Designing a minibinder against an AP2/ERF domain-containing protein

The target, from a Caulobacteraceae bacterium: MKKIALTQGQFAIVDDEDFEELNQVKWCASRDGNTFYALRKGPRNKGQRKSIKMHRYILGLTDPKIFVDHINGNGLDNRRQNLRLCNNQQNQKNQRNRKNQKNRVDFKGVYFDEDIQKYSVSITIEAEKINLGFFSNPIEAAKTYNEAALKLFGQYAQLNEL

The starting binder, 77 residues long: RKEELLREYRRLIRVFARMAELGLEYSRELALVAIEAKIALRNADRMTDEEFRARLQSLLARAEQNEPFREMYRRYQ

Backbone model:
């Protein structure tokens, strides 16, 4: 693998065979949620320049209905083994529980922190957010939320299905 | 008398806040201690000094089973 320098002190990881072509132009880091993606402006056409995402360029994708998922969750890791094609139907089914939160998992009070690479747990009572720490295992995080909810709300607790 | 206990409860809560800031792994039991400490602090006016102290001692004993907690608690005054 090889690294391509981006803006904001970030680097993209690419396969050796992709490096020479990709390194001919400057790439920028763009934050989207808790991760970065590598992108650049394309050729000027009638005064307009469209953004080109590196992973889509590597795969040659122009159809907006085809999505690319980074298997390890790192939007800067653009090795082909880390790129998976998805269609709209698969993406929607995988995201059916989302609430417009990119880091939300399918459990109440559980959020994946991309920087720490662990699941954070929190619960709110009377407008005070209580942080219950980080867990490597999302099932343990969900169990922790459930037990906290039972202690705080008793029979009115809305629990994660496990 | 209760002021001393309140300071100890607040120290306990500060340790949990610091562990969360550092992204340290919790056990489920440690997270339960954190919630129970918050509940006890909210109920301080409804407990005798003896009940409040006993609850603190129980919470500390349970939390000290967690090695990262023990190290952080020793450093925090």
């Amino acid at each position: 693998m090889k690294k391509i320098a981006l803006t904001q002190g970030q680097f993209a990881i690419v396969d050796d065979e992709d490096f020479e072509e990709l390194n001919q132009v400057k790439w920028c880091a763009s934050r989207d949620g808790n991760t970065f993606y590598a992108l650049r402006k394309g050729p000027r056409n009638k005064g307009q320049r469209k953004s080109i995402k590196m992973h889509r360029y590597i795969l040659g994708l122009t159809d907006p209905k085809i999505f690319v998922d980074h298997i390890n969750g790192n939007g800067l890791d653009n090795r082909r083994q880390n790129l998976r094609l998805c269609n709209n139907q698969q993406n929607q089914k995988n995201q059916r529980n989302r609430k417009n939160q990119k880091n939300r998992v399918d459990f109440k009070g559980v959020y994946f922190d991309e920087d720490i690479q662990k699941y954070s747990v929190s619960i709110t009572i009377e407008a005070e957010k209580i942080n219950l720490g980080f867990f490597s295992n999302p099932i343990e995080a969900a169990k922790t939320y459930n037990e906290a909810a039972l202690k705080l709300f008793g029979q009115y607790a809305q629990l994660n299905e496990l | 008398r209760k002021e001393e206990l309140l300071r100890e409860y607040r120290r306990l809560i500060r340790v949990f806040a610091r562990m969360a800031e550092l992204g340290l792994e919790y056990s489920r039991e440690l997270a339960l201690v954190a919630i129970e400490a918050k509940i006890a602090l909210r109920n301080a006016d409804r407990m005798t000094d003896e009940e409040f102290r006993a609850r603190l001692q129980s919470l500390l004993a349970r939390a000290e089973q967690n090695e990262p907690f023990r190290e952080m608690y020793r450093r925090y005054q």

The binder's second helix lies across a hydrophobic target patch formed by Ile130, Leu132, Ala148 and Leu152, with charged residues around its rim. The preceding binder loop runs along the target strand carrying Phe134 and Phe135. Every structure and binding effect here is computed, not measured. Each candidate carries replacements in the binder and is compared with the template, the best design so far.

With p.Glu25Arg/p.Ile35Leu, the binder is predicted to bind less tightly. No reliable pose emerges. Binder Glu25 pairs with target Lys118 in the template, so arginine may bring repulsion, though the two replacements cannot be separated.

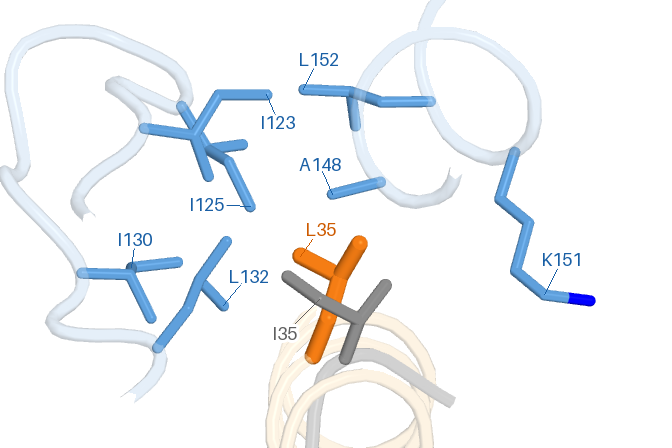
Replacement p.Ile35Leu near target Ile130, Leu132 and Leu152, with the old side chain gray, the new one orange and target residues blue. Dashes in these pictures mark polar contacts in a single prediction; the text goes by what most predictions agree on, which may be fewer bonds.

Looking at p.Glu25Leu/p.Tyr26Arg, the predicted verdict is unfavorable. The placement is again uncertain. Leucine cannot form the salt bridge to target Lys118, and arginine probably suits target Leu132 and Phe135 less well than an aromatic ring.

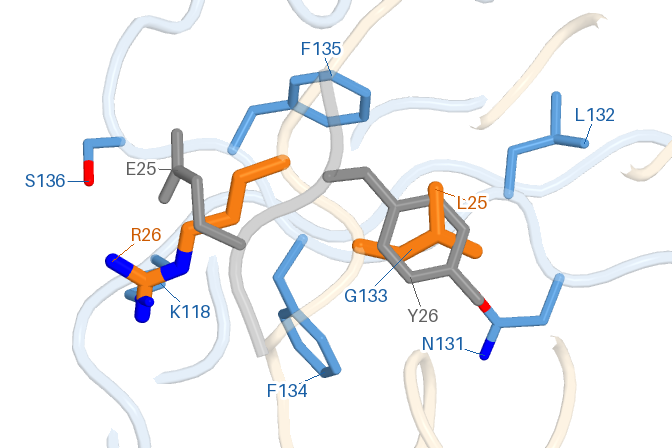
Replacements p.Glu25Leu/p.Tyr26Arg, laid onto the earlier pose, near target Lys118, Leu132 and Phe135.

Mutant p.Leu24Thr/p.Arg28Tyr/p.Ile35Leu shows diminished predicted binding. Without a dependable pose, one plausible cause is the removal of binder Arg28, whose charge pairs with target Glu140 and Glu147.

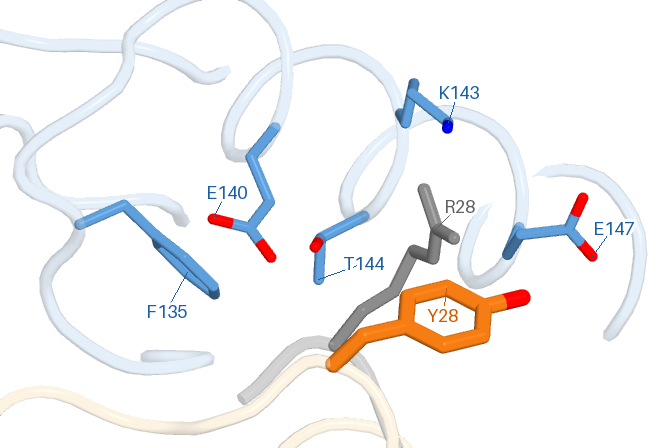
Replacement p.Arg28Tyr near target Glu140, Lys143 and Glu147.

With p.Leu32Met/p.Ile35Leu, the binder is predicted to bind far more tightly. Binder Met32 keeps target Glu147 and trades Lys151 for Ala148, while binder Leu35 retains the hydrophobic patch and adds target Lys151. The pair may fit this surface more snugly, and this candidate becomes the template. Leucine at 35 was therefore probably not the earlier problem.

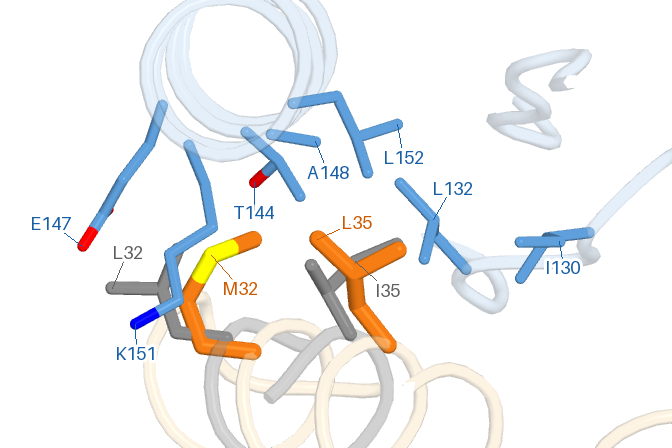
Replacements p.Leu32Met/p.Ile35Leu near target Leu132, Ala148 and Lys151.

Looking at p.Leu35Val/p.Lys38Arg, the computed verdict is strongly unfavorable. Binder Arg38 preserves the lysine's contacts with target Glu128 and Ile130, but Val35 loses target Ile130, Ala148 and Lys151. Valine seems too short to fill the patch.

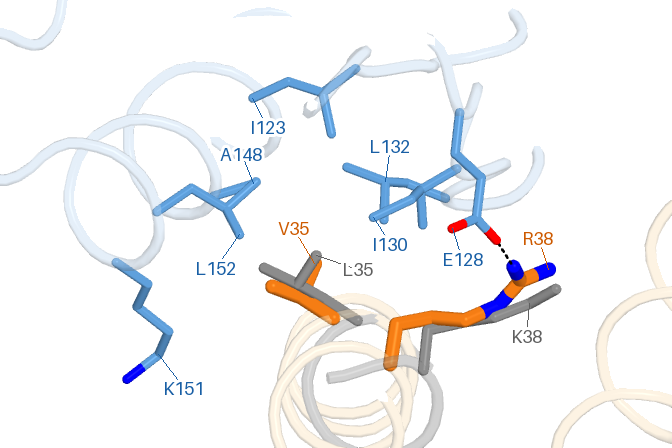
Replacements p.Leu35Val/p.Lys38Arg near target Glu128, Ile130 and Leu132.

Mutant p.Gly23Ser/p.Leu24Met/p.Leu35Asn shows greatly diminished predicted binding. No convincing complex forms. Asparagine would put a polar amide against the hydrophobic patch, and losing binder Gly23, whose backbone bonds to target Lys118, may also strain the loop.

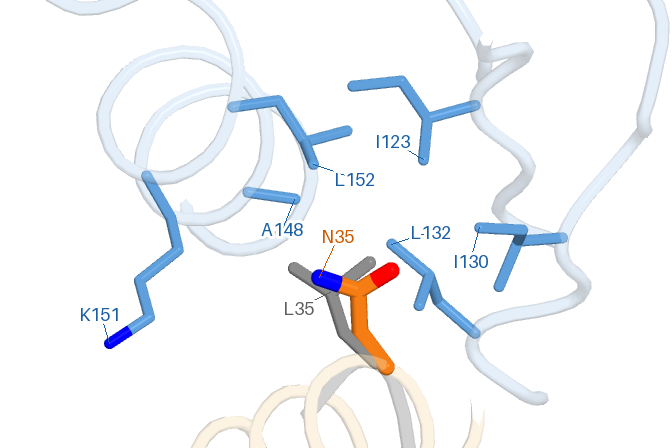
Replacement p.Leu35Asn, laid onto the earlier pose, near target Ile130, Leu132 and Leu152.

With p.Ala20Val/p.Asn66Ser, the binder is expected to bind more tightly. Binder Val20 rests against target Asn131, whereas alanine touched Phe134. Position 66 stays clear of the target, so the larger valine is the likelier, though unproven, contributor. Both replacements enter the template.

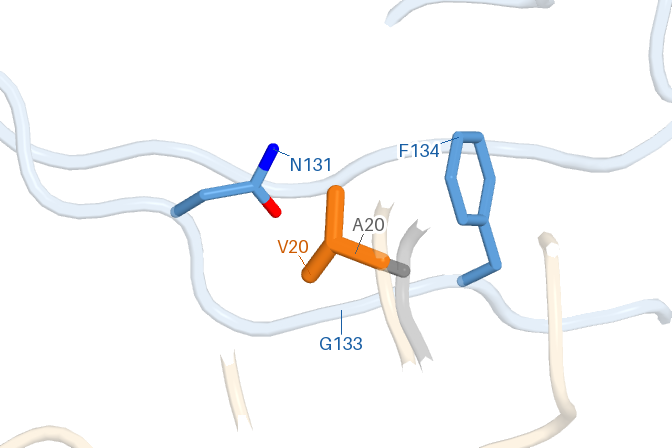
Replacement p.Ala20Val near target Asn131, Gly133 and Phe134.

Looking at p.Tyr26Phe/p.Ala34Asn/p.Phe52Leu, the predicted verdict is favorable. Binder Phe26 keeps its backbone hydrogen bond to target Phe134 and now also nestles against it. Binder Asn34 bonds to the backbone of target Asn131 and Leu132, which alanine's side chain cannot do, while Leu52 makes no lasting contact.

Nearby, binder Ala31 gains target Phe135, binder Lys38 bonds to the target Asn131 backbone, and binder Leu35 loses target Ile130. A closer fit along the strand may explain the gain, and all three replacements join the template.

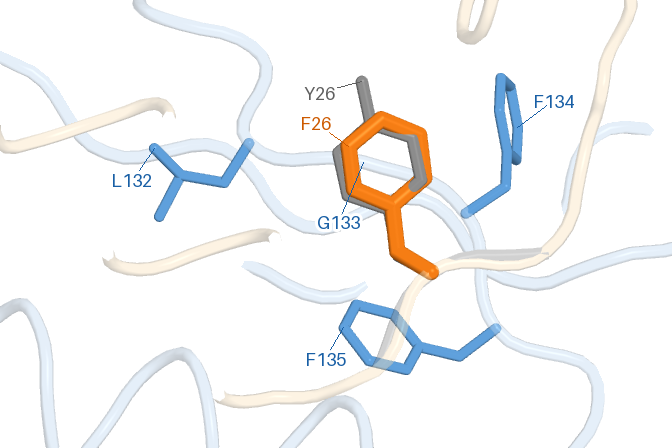
Replacement p.Tyr26Phe, with the old binder laid onto the new pose, near target Leu132, Phe134 and Phe135.

Mutant p.Ala31Gln/p.Glu50Arg shows sharply diminished predicted binding. The pose becomes unreliable. Binder Ala31 sits against target Leu132 and Phe135, where glutamine probably lacks room. Binder Glu50 only grazes the target, although its charge reversal could also matter.

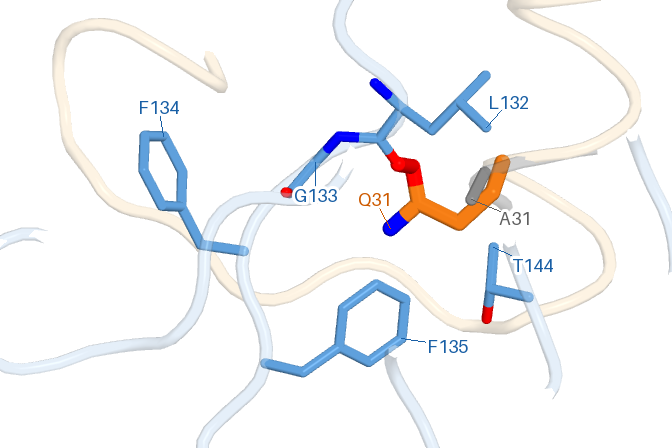
Replacement p.Ala31Gln near target Leu132, Gly133 and Phe135.

With p.Met32Leu/p.Leu35Ile/p.Leu52Phe, which restores three starting residues, the binder is predicted to bind less tightly. Binder Leu32 loses target Ala148 and Lys151, and Ile35 trades target Ala148 for Ile130. Binder Arg28 regains its salt bridge to target Glu147, apparently too little to offset the thinner packing.

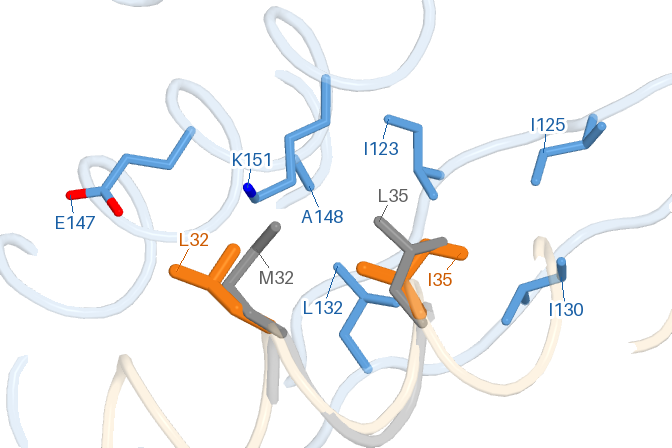
Replacements p.Met32Leu/p.Leu35Ile near target Ile130, Glu147 and Ala148.

Looking at p.Lys2Glu/p.Leu35Asp, the computed verdict is strongly unfavorable. The binder finds no settled position. Its Lys2 only brushes target Pro43, so the likelier cause is the cost of burying aspartate's charge against the hydrophobic patch.

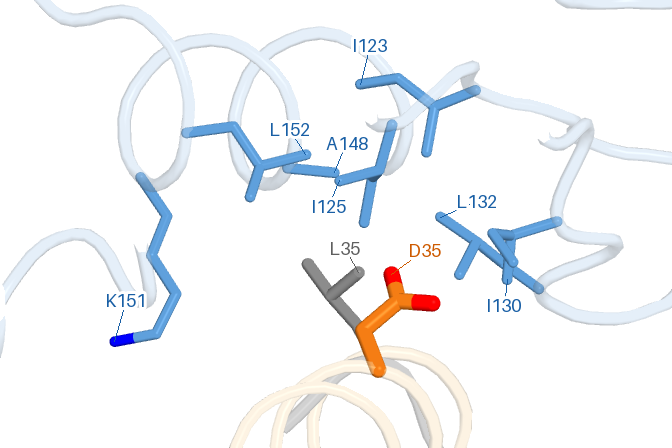
Replacement p.Leu35Asp, laid onto the earlier pose, near target Leu132, Ala148 and Leu152.

Mutant p.Ala31Ser/p.Arg46Pro shows roughly preserved predicted binding. Binder Ser31 loses target Phe135 but stays against Leu132 and bonds to its backbone, suggesting that a small polar residue fits. Binder Pro46 gives up arginine's hydrogen bond to the target Leu61 backbone. The template stays unchanged.

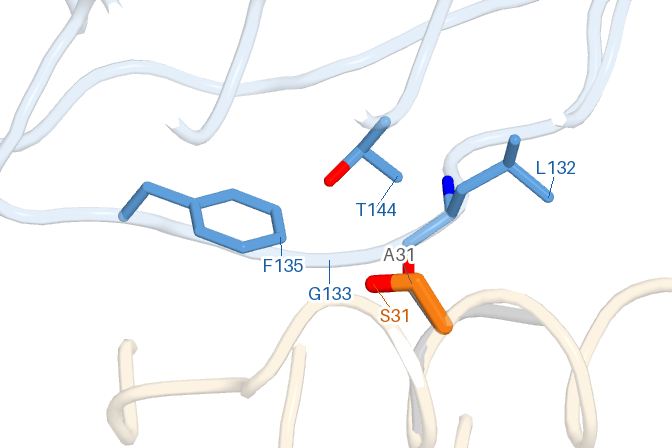
Replacement p.Ala31Ser near target Leu132 and Phe135.

With p.Lys2Phe/p.Leu35Ile/p.Ala54Ser, the binder is expected to bind less tightly. Binder Ile35 gains target Ile130 but loses Ala148 and Leu152, while Phe2 and Ser54 lose touch with the target. Isoleucine branches closer to the backbone than leucine and may fit this template less well.

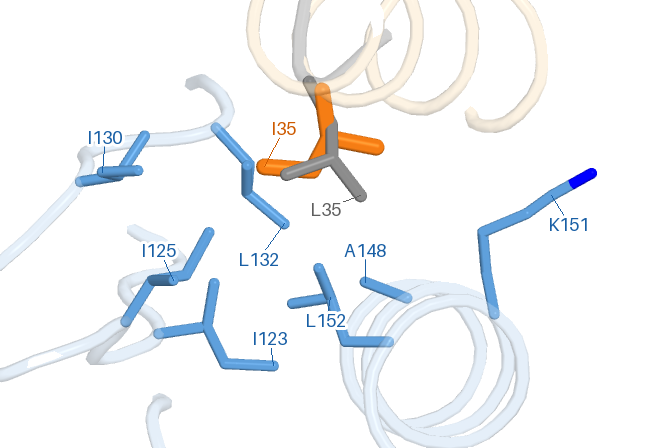
Replacement p.Leu35Ile near target Ile130, Ala148 and Leu152.

Looking at p.Asp45Tyr/p.Met47Trp, the predicted verdict is neutral. Neither aromatic residue holds a contact, and binder Met47's contact with target Tyr57 disappears, as does binder Lys38's bond to target Asn131. These interactions seem dispensable, and the template is retained.

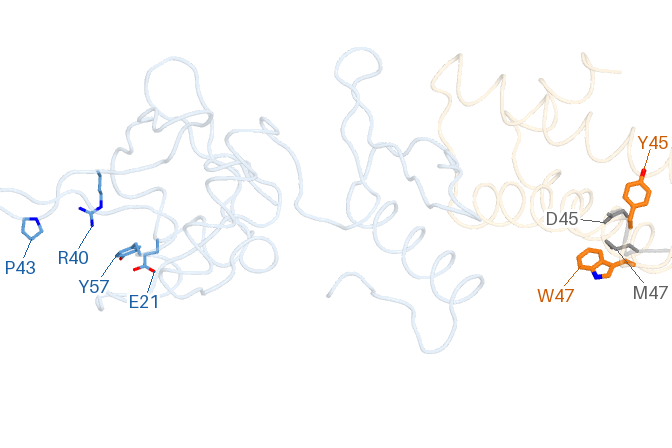
Replacements p.Asp45Tyr/p.Met47Trp near target Pro43 and Tyr57.

Mutant p.Glu25Met/p.Lys38Tyr shows diminished predicted binding. Binder Met25 still lies against target Lys118, Phe135 and Ser136, but without the salt bridge or hydrogen bonds. Binder Tyr38 bonds to target Glu128 instead of Asn131, and binder residues 20 and 31 lose aromatic contacts. The missing carboxylate is a likely cause.

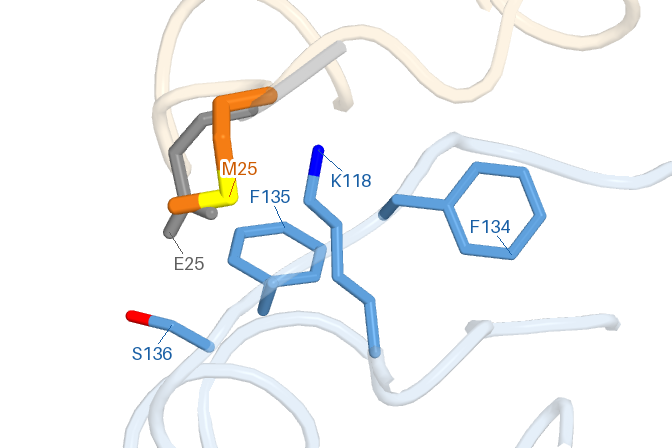
Replacement p.Glu25Met near target Lys118, Phe135 and Ser136.

With p.Gly23Gln/p.Ala31Trp/p.Leu35Tyr, the binder is predicted to bind far less tightly. No trustworthy pose remains. Large rings at binder positions 31 and 35 probably crowd target Leu132 and its neighbors, though the lost glycine may contribute.

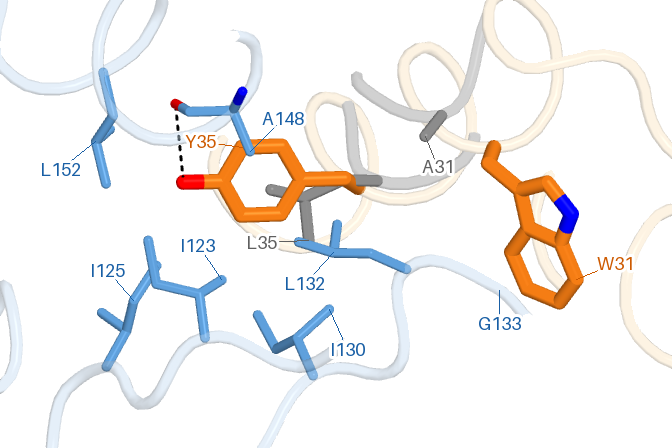
Replacements p.Ala31Trp/p.Leu35Tyr near target Ile130, Leu132 and Ala148.

Looking at p.Glu25Ile/p.Arg46His, the computed verdict is unfavorable. Like methionine, binder Ile25 touches target Lys118 and Ser136 without their polar bonds. Binder His46 loses the bond to target Leu61, but that loss was tolerated with proline, which points toward position 25.

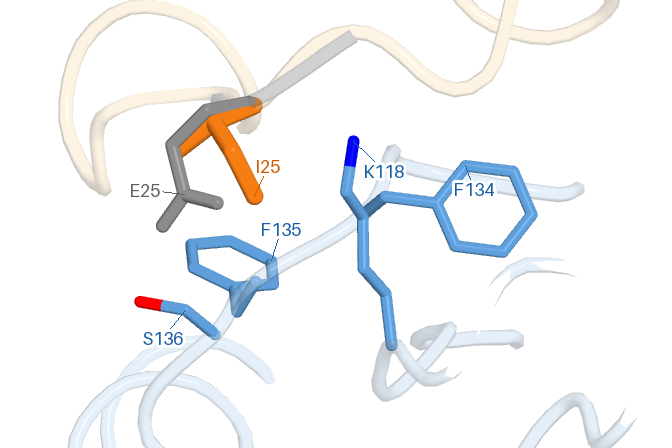
Replacement p.Glu25Ile near target Lys118, Phe135 and Ser136.

Mutant p.Leu24Glu/p.Met47Phe/p.Ala54Leu shows essentially preserved predicted binding. Binder Glu24, like leucine, only skims target Lys118 and Phe134. Binder positions 47 and 54 lose target Tyr57 and Gln24, respectively, at little apparent cost. The template stands.

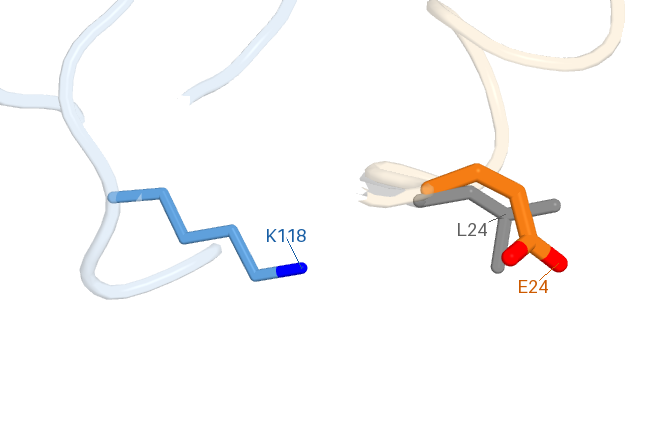
Replacement p.Leu24Glu near target Lys118.

The best design carries p.Ala20Val/p.Tyr26Phe/p.Leu32Met/p.Ala34Asn/p.Ile35Leu/p.Phe52Leu/p.Asn66Ser. It has a confidently modelled interface and is predicted to bind far more tightly than the start.

Its sequence: RKEELLREYRRLIRVFARMVELGLEFSRELAMVNLEAKIALRNADRMTDEELRARLQSLLARAEQSEPFREMYRRYQ

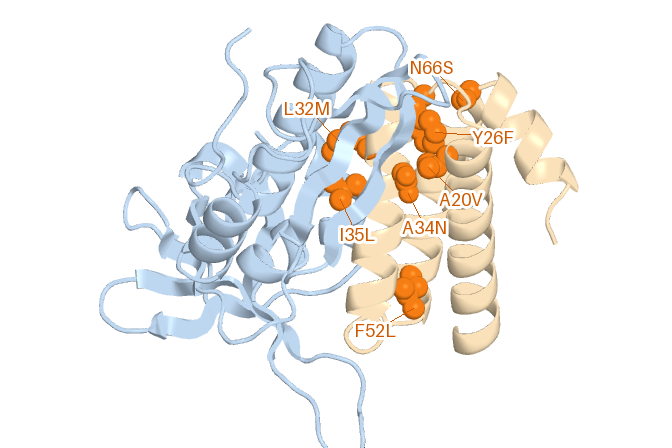
The final complex, with the target pale blue, the binder pale orange and side chains that differ from the start as orange spheres.

For this target, the predictions favor a hydrophobic center with polar bonds around it, although every replacement was tested alongside others. Binder position 35 does best with leucine against target Leu132, Ala148 and Leu152, partnered by methionine at 32. Position 31 needs a small residue, alanine or serine. Along the target strand, the favored binder combination is valine at 20, phenylalanine at 26 and asparagine at 34.

At the rim, the predictions favor keeping binder Glu25 for target Lys118 and Ser136, and more tentatively binder Gly23 and Arg28. Binder Glu36 and Arg42 also form salt bridges, and Ile39 covers target Leu152, but these go untested. Binder positions 24, 45 to 47 and 54 appear forgiving. The changes to avoid are bulk at 31, loss of the acid at 25, and short, polar, charged or aromatic side chains at 35.